Engineer: The target is a Mycobacterium SDR family NAD(P)-dependent oxidoreductase.

Target sequence: MSLIAPALPQTPARPADQPKLFLVMDAGSDAGYFAARALLAAGYSVAVSGRHVGQLSRVVHGYSASRVYAVAADSTDQAQVMKLIAAVEHRFGRAITSVIRGSSYNQTAI

Starting minibinder: SLMGLVKKLGKAVKAKNKVKALQIFIEVMLYLKKNYGYSDDEFFDFGPSTDDRERIPRLLEQMLVVLLDQGSDEELYRKWKLLYGAVKRAN

The two are predicted to dock like this:
């Protein structure tokens, strides 16, 4: 699975001028957490998803609802992923720049 | 070791293997947190810093954003060189 969705308009090294929107799936993992927090710290808007919303609290901590949005979704279920994408784009009013799968970086049994 | 992980990260960056680079990148961040006592707050503040302790995590954060935002391989390699130098100085 690719971390990076199809190519999007390039942004400057300092993204404060026009916030991009990222979706981090499986954000309950350490890899998903680090990715989402780095993007939030850089000034981007971030939607996060995971199987259990309770695992997403450390990701959204300290950021306003205008910058971050947490949604439960099973990333192995394509219908749920499609609904997740639609909900995220509706919630923020703009297209997702990239989709990141946190689970792709921690291939651990259980 | 930290320098070993940073060198491994550089190999993945030079090979243009972004998936592997991101995997090793996460290993580096976890290594710093576990072995050098870095807090989550030290990884996620992009403000200016002249403190050597803060320089390494800021370079990692900049590299991560370049990786996630499909930044150029040249920009990524440039950031890696800065990271390598900072880690070498800290050793």
């Amino acid at each position: 699975m690719s971390l990076i969705a199809p190519a999007l308009p390039q942004t400057p090294a300092r993204p404060a001028d026009q916030p991009k929107l990222f979706l981090v799936m499986d954000a309950g993992s350490d890899a998903g957490y680090f990715a989402a927090r780095a993007l939030l710290a850089a000034g981007y808007s971030v939607a996060v998803s995971g199987r259990h919303v309770g695992q997403l609290s450390r990701v959204v901590h300290g950021y306003s609802a205008s910058r971050v949005y947490a949604v439960a979704a099973d990333s192995t279920d394509q219908a749920q992923v499609m609904k997740l994408i639609a909900a995220v784009e509706h919630r923020f009013g703009r297209a997702i720049t990239s989709v990141i799968r946190g689970s792709s970086y921690n291939q651990t049994a259980i | 070791s930290l320098m070993g992980l940073v060198k491994k990260l550089g190999k993945a960056v030079k090979a243009k293997n972004k998936v592997k680079a991101l995997q090793i990148f996460i290993e580096v961040m976890l290594y710093l947190k576990k072995n050098y006592g870095y807090s989550d707050d030290e990884f996620f503040d992009f403000g200016p810093s002249t403190d050597d302790r803060e320089r390494i995590p800021r370079l990692l954060e900049q590299m991560l954003v370049v990786l996630l935002d499909q930044g150029s391989d040249e920009e990524l390699y440039r950031k890696w060189k800065l990271l390598y130098g900072a880690v070498k100085r800290a050793n």

Analyst: Every structure and outcome here is a model's prediction, untested by experiment.

Engineer: The first step is Gln70Leu, in a binder loop. The start, our reference, has no reliable pose, so Gln70's contacts are unknown. Does predicted binding rise?

Analyst: No, it falls. The variant cannot be placed confidently either, so no contact explains the loss. Gln70 stays.

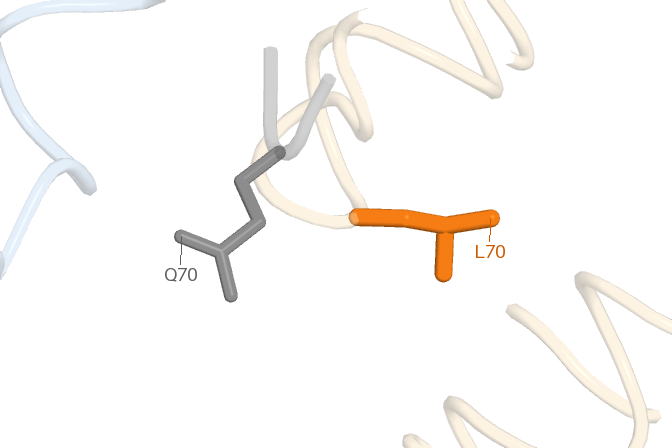
Gln70Leu, with the old binder overlaid on the new pose: old side chain gray, new one orange, and target residues blue, though none is near enough here. The close-ups each come from a single predicted structure, whose polar contacts are dashed; the discussion ignores those that don't recur across predictions.

Engineer: Which direction does modelled binding move with Gln23Asn, in the binder's second helix?

Analyst: Downward, so Gln23 stays. Asparagine keeps the amide but shortens its reach. With both poses uncertain, it is unclear whether reach is the cause.

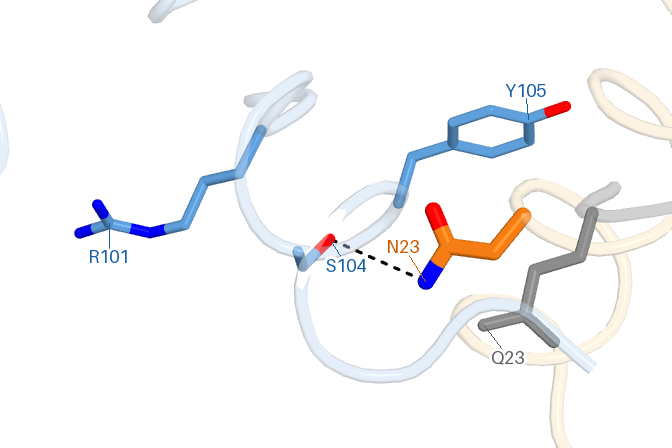
Gln23Asn, with target Arg101, Ser104 and Tyr105.

Engineer: Could Leu30Arg, in the same helix, cost the binder some grip?

Analyst: No, the predicted grip stays about as before. Exchanging a hydrophobic side chain for a positive one leaves the pose unresolved, and the reference keeps Leu30.

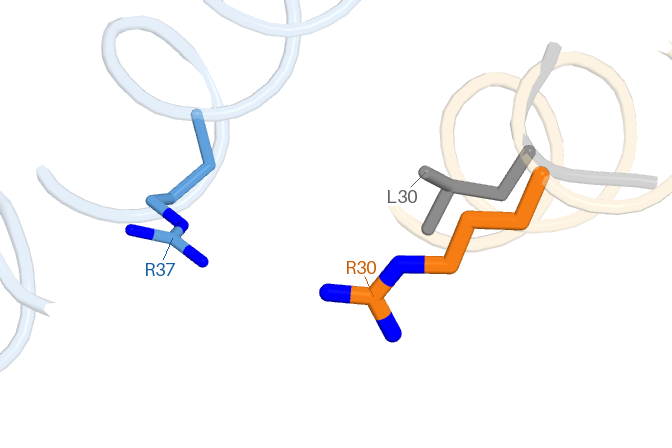
Leu30Arg near target Arg37, with the old binder overlaid on the new pose.

Engineer: Does computed binding rise after Lys33Ile, further along that helix?

Analyst: No, it falls, and Lys33 stays. Neither pose is dependable enough to explain this. Isoleucine removes a charge and branches near the backbone, which may suit the helix less.

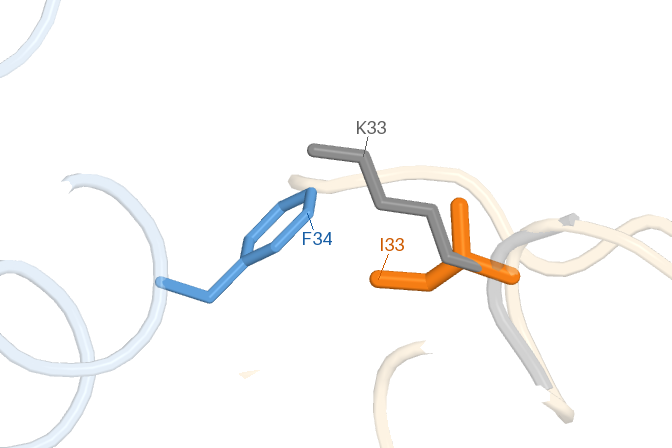
Lys33Ile near target Phe34, with the old binder overlaid on the new pose.

Engineer: Next come Leu22Phe and Val28Thr in the second helix, with Leu67Ile in the fourth. The old contacts are unknown. Which way does predicted binding move?

Analyst: Upward, and this becomes the reference. There is now a credible pose, with binder Phe22 against target Ala31, Ala35 and Tyr105. Binder Thr28 and Ile67 make no lasting contact. The small alanines plausibly leave room for a ring beside the tyrosine, but the substitutions arrive together, so none earns sole credit.

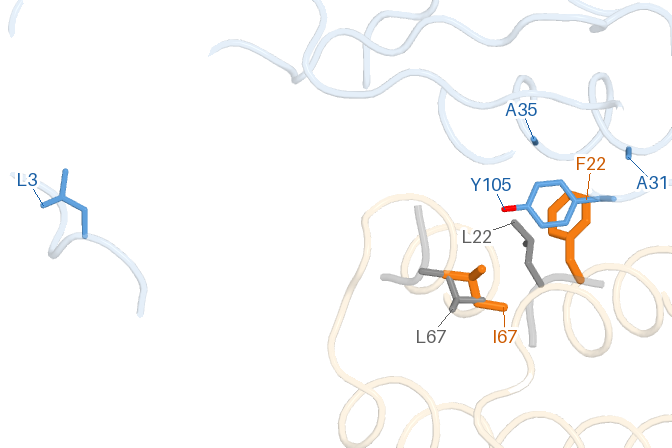
Leu22Phe and Leu67Ile, with target Leu3, Ala31, Ala35 and Tyr105.

Engineer: Binder Glu61, in the fourth helix, rests on target Ala38. Could Glu61Phe loosen the grip?

Analyst: No, the modelled grip tightens, and the substitution is carried forward. The ring covers target Ala38 and reaches Ala41. This nonpolar patch probably prefers a hydrophobic neighbor to a carboxylate.

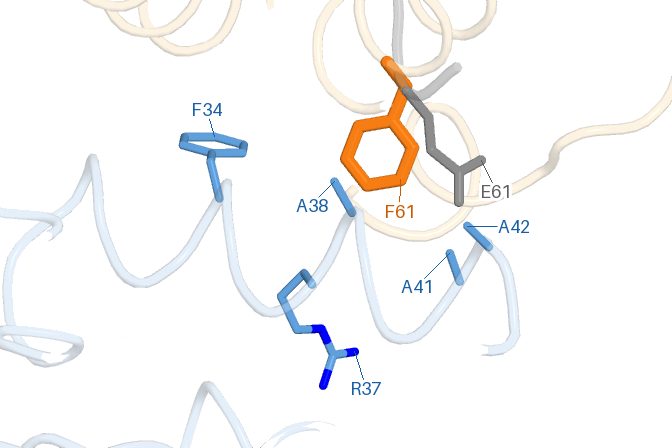
Glu61Phe, with target Phe34, Arg37, Ala38, Ala41 and Ala42.

Engineer: Binder Lys33 now grazes target Phe34. Does predicted binding rise after Lys33Val?

Analyst: No, it falls, so lysine stays. Valine also grazes Phe34, but the pose shifts: binder Phe22 leaves target Ala31, and binder Leu68 loses its backbone hydrogen bond to target Gln107. Like isoleucine, valine is uncharged and beta-branched, suggesting that such side chains fit poorly here.

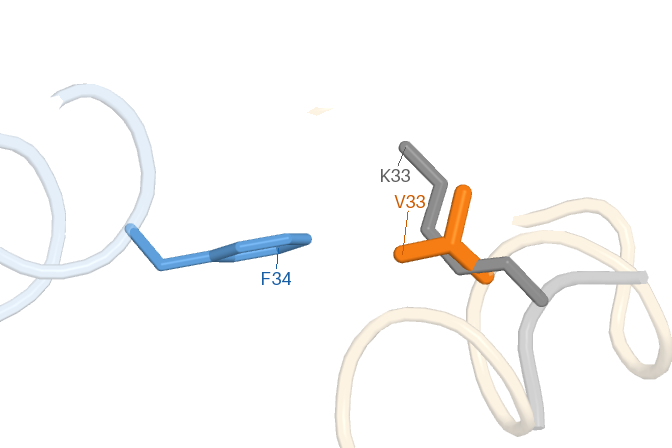
Lys33Val, with target Phe34.

Engineer: Binder Phe25, in the second helix, has no persistent target contact. Where does Phe25Ile take computed binding?

Analyst: Upward, giving a new reference. Isoleucine has no persistent contact either, so the interface offers no explanation. Better packing within the binder is one possibility.

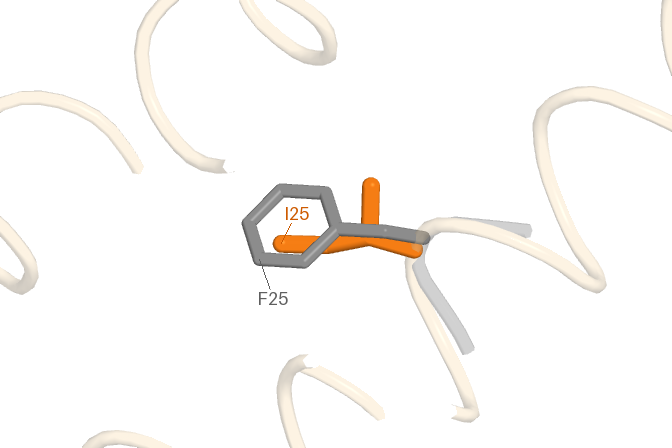
Phe25Ile, with no target residue close enough to show.

Engineer: Binder Phe22 sits against target Ala31, Ala35 and Tyr105. Could Phe22His cost some grip?

Analyst: Yes, the predicted grip loosens sharply, and phenylalanine stays. Histidine retains only Tyr105. Binder Val19 also loses that tyrosine, and binder Leu68 loses its backbone hydrogen bond to target Gln107. A smaller, more polar ring seems a poor match for the alanines' methyl groups.

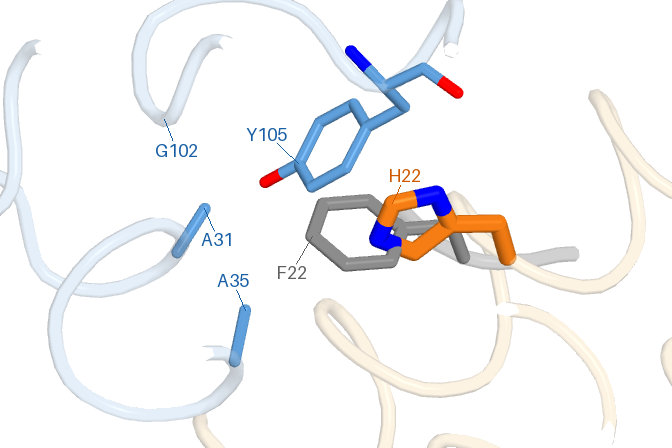
Phe22His, with target Ala31, Ala35, Gly102 and Tyr105.

Engineer: Binder Phe43, in the third helix, meets target Phe34. The binder's loop residue Phe46 covers target Ala41 and Ala42, and its Ile67 now lies against target Tyr105. Does modelled binding rise with Phe43Tyr, Phe46Met and Ile67Leu together?

Analyst: No, it stays roughly flat, and the reference is unchanged. The new side chains only brush the target: Tyr43 at Phe34, Met46 at Ala41, and Leu67 at Tyr105 and Gln107. Binder Phe61 gains contact with target Arg37, perhaps offsetting the lighter packing.

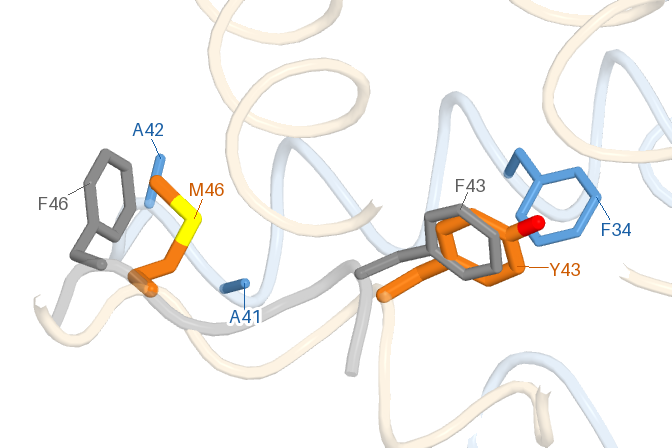
Phe46Met and Phe43Tyr, with target Phe34, Ala41 and Ala42.

Engineer: Binder Lys18, in the second helix, just reaches target Tyr105. Which direction does predicted binding move with Lys18Tyr?

Analyst: Downward, so Lys18 stays. The new tyrosine finds no stable partner, the binder shifts, and its Leu68 loses the backbone hydrogen bond to target Gln107. The ring may disturb the fit while adding nothing.

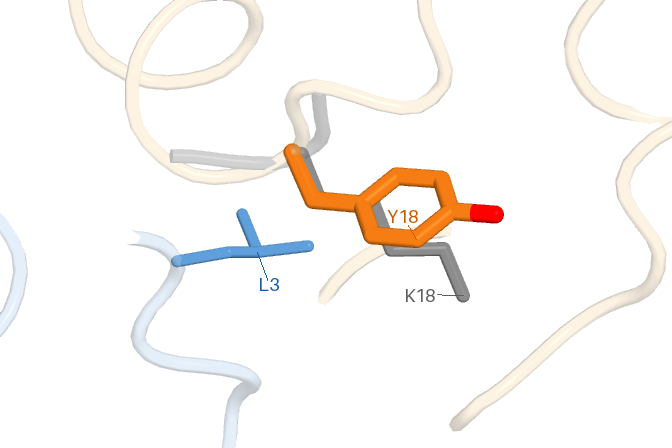
Lys18Tyr near target Leu3, with the old binder overlaid on the new pose.

Engineer: Binder Phe44, in the third helix, lies against target Phe34, Arg37 and Ala38. Could Phe44Asp weaken the hold?

Analyst: No, the computed hold tightens, and this becomes the reference. Asp44 forms a salt bridge with target Arg37. The pose adjusts, bringing binder Gln23 against target Tyr105 and Gln107, with a hydrogen bond to the backbone of target Asn106. Binder Phe61 loses target Ala41, and binder Leu68 its bond to Gln107. The charge pairing and glutamine contacts apparently outweigh those losses.

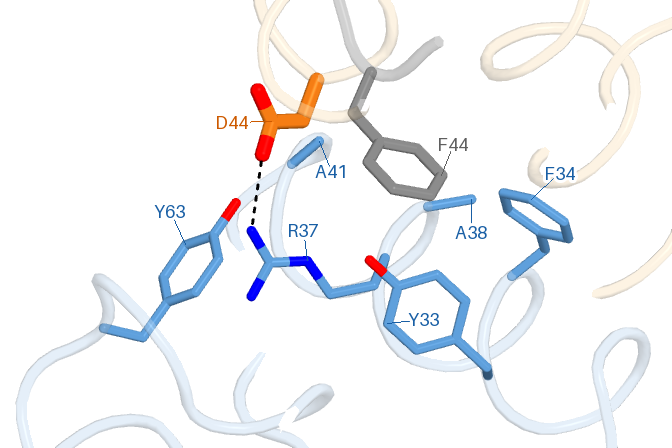
Phe44Asp, with target Tyr33, Phe34, Arg37 and Ala38.

Engineer: Binder Leu68, in the fourth helix, nestles among target Ala35, Leu39, Ile100 and Tyr105. Does predicted binding rise after Leu68Ile?

Analyst: No, it falls, and leucine stays. Isoleucine trades Tyr105 for the target's Phe22 and keeps the rest. Binder Gln23 loses its contacts along target Tyr105 to Gln107, and binder Lys33 approaches the like-charged target Arg58. Since both residues are hydrophobic and equal in size, branching probably matters.

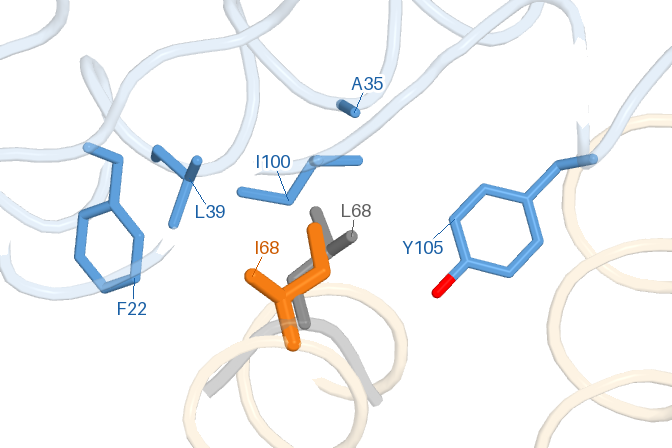
Leu68Ile, with target Phe22, Ala35, Leu39, Ile100 and Tyr105.

Engineer: Binder Gln23 hydrogen-bonds to the target backbone at Tyr105 and Asn106 and leans on Tyr105 and Gln107, while binder Asp44 pairs with target Arg37. Which way does modelled binding go with Gln23Phe and Asp44Phe?

Analyst: Steeply downward, so neither is kept. Phe23 meets target Ser104 and Tyr105, and Phe44 meets target Tyr33, Phe34 and Arg37. Binder Leu68 regains its bond to target Gln107 but loses Tyr105, and binder Asp69 leaves target Phe22. The rings seemingly cannot replace the hydrogen bonds and salt bridge. Undoing Phe44Asp probably contributes, but the effect of Gln23Phe is not isolated.

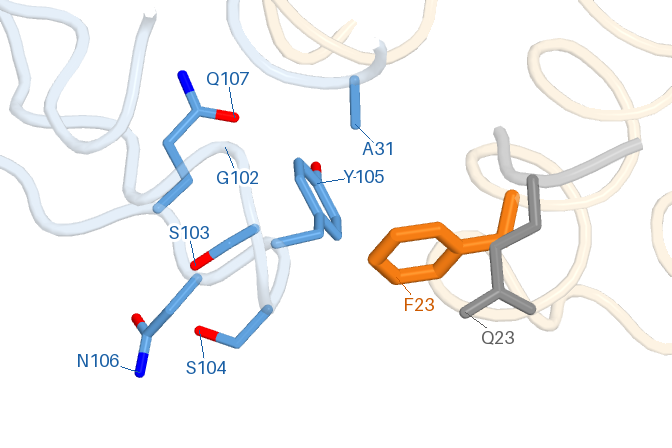
Gln23Phe, with target Ser104, Tyr105, Asn106 and Gln107.

Engineer: Binder Ile67 now only skims target Tyr105. Could Ile67Thr cost any grip?

Analyst: Yes, the predicted grip loosens, and Ile67 stays. Threonine lightly touches target Tyr105 and Gln107, while binder Gln23 loses its packing there and its hydrogen bond to target Asn106. A larger hydrophobic side chain may support this region indirectly.

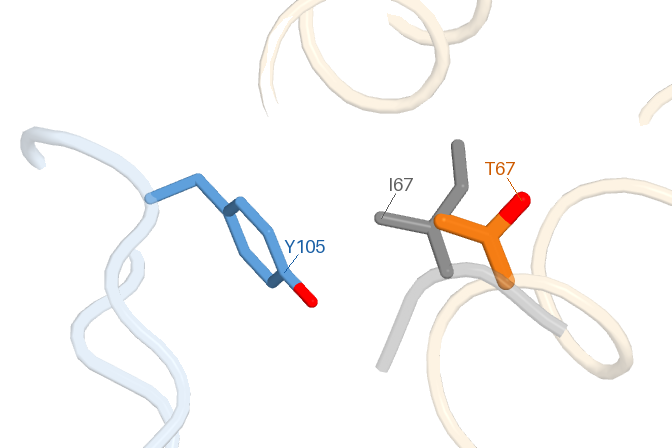
Ile67Thr, with target Tyr105.

Engineer: Binder Ile26, in the second helix, contacts target Ala31 and Phe34, and binder Phe61 covers target Phe34, Arg37 and Ala38. Does computed binding rise after Ile26Val and Phe61Ala?

Analyst: Yes, it rises, and both enter the reference. Val26 keeps those neighbors and adds target Asp30, whereas Ala61 only brushes target Ala38. Less bulk may let the helices settle better. Neither substitution is isolated, but a ring at binder position 61 appears dispensable in this setting.

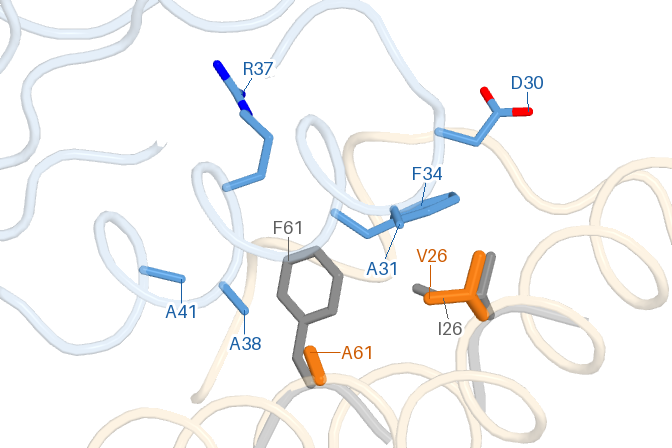
Ile26Val and Phe61Ala, with target Asp30, Ala31, Phe34, Arg37 and Ala38.

Engineer: Binder Phe22 still meets target Ala31, Ala35 and Tyr105, binder Phe46 covers target Ala41 and Ala42, and binder Ala61 grazes target Ala38. Where do Phe22Leu, Phe46Ile and Ala61Ser take predicted binding?

Analyst: Far downward, and the reference stands. The binder can no longer be placed reliably. Losing its Phe22 is a plausible cause, given the histidine result and the uncertain poses of earlier Leu22 designs, but the other substitutions may contribute.

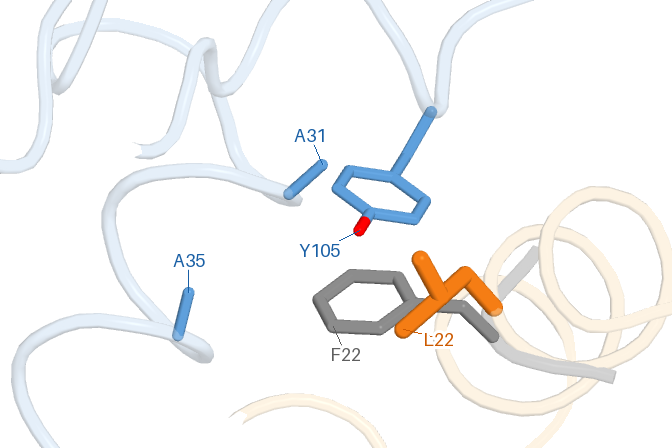
Phe22Leu near target Ala31, Ala35 and Tyr105, with the variant overlaid on the earlier pose.

Engineer: Which design is best overall?

Analyst: The one carrying Leu22Phe, Phe25Ile, Ile26Val, Val28Thr, Phe44Asp, Glu61Ala and Leu67Ile. It is predicted to bind far better than the start, with a confidently modelled interface.

Its sequence: SLMGLVKKLGKAVKAKNKVKAFQIIVETMLYLKKNYGYSDDEFDDFGPSTDDRERIPRLLAQMLVVILDQGSDEELYRKWKLLYGAVKRAN

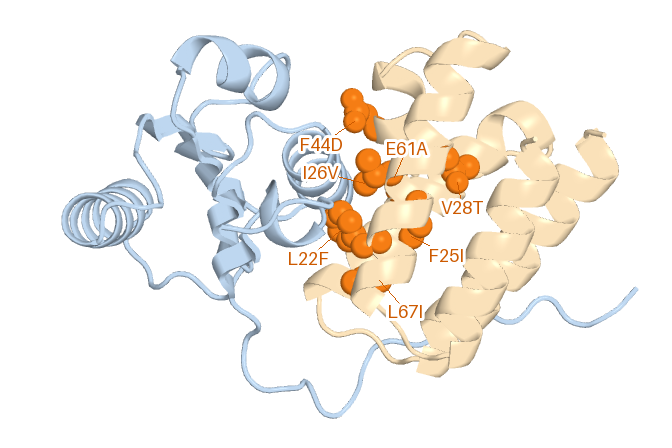
The final complex, with the target pale blue, the binder pale orange and side chains that differ from the start as orange spheres.

Engineer: What does this target want from a binder?

Analyst: The predictions favor hydrophobic cover along the target's alanine-rich helix and Tyr105. The clearest preferences are phenylalanine at binder position 22, over target Ala31, Ala35 and Tyr105, and leucine at 68, among target Ala35, Leu39, Ile100 and Tyr105. Binder Val26, Met29, Leu30 and Leu64 surround target Phe34, binder Phe46 and Val65 extend the cover to target Ala42, and binder Val19 meets Tyr105, although most of these are never varied alone.

Around that core, they favor matched polar partners: aspartate at binder position 44 for target Arg37, and glutamine at 23 for the target backbone at Tyr105. Binder Asp40 also hydrogen-bonds to target Tyr33, and binder Asp69 pairs with target Lys20 and Tyr44, though neither aspartate is varied.

In the binder, the predictions prefer isoleucine to phenylalanine at 25 and accept alanine at 61 alongside Val26. They disfavor histidine at 22, asparagine at 23, tyrosine at 18, valine or isoleucine at 33, threonine at 67, isoleucine at 68, and replacing Gln23 and Asp44 together with phenylalanines.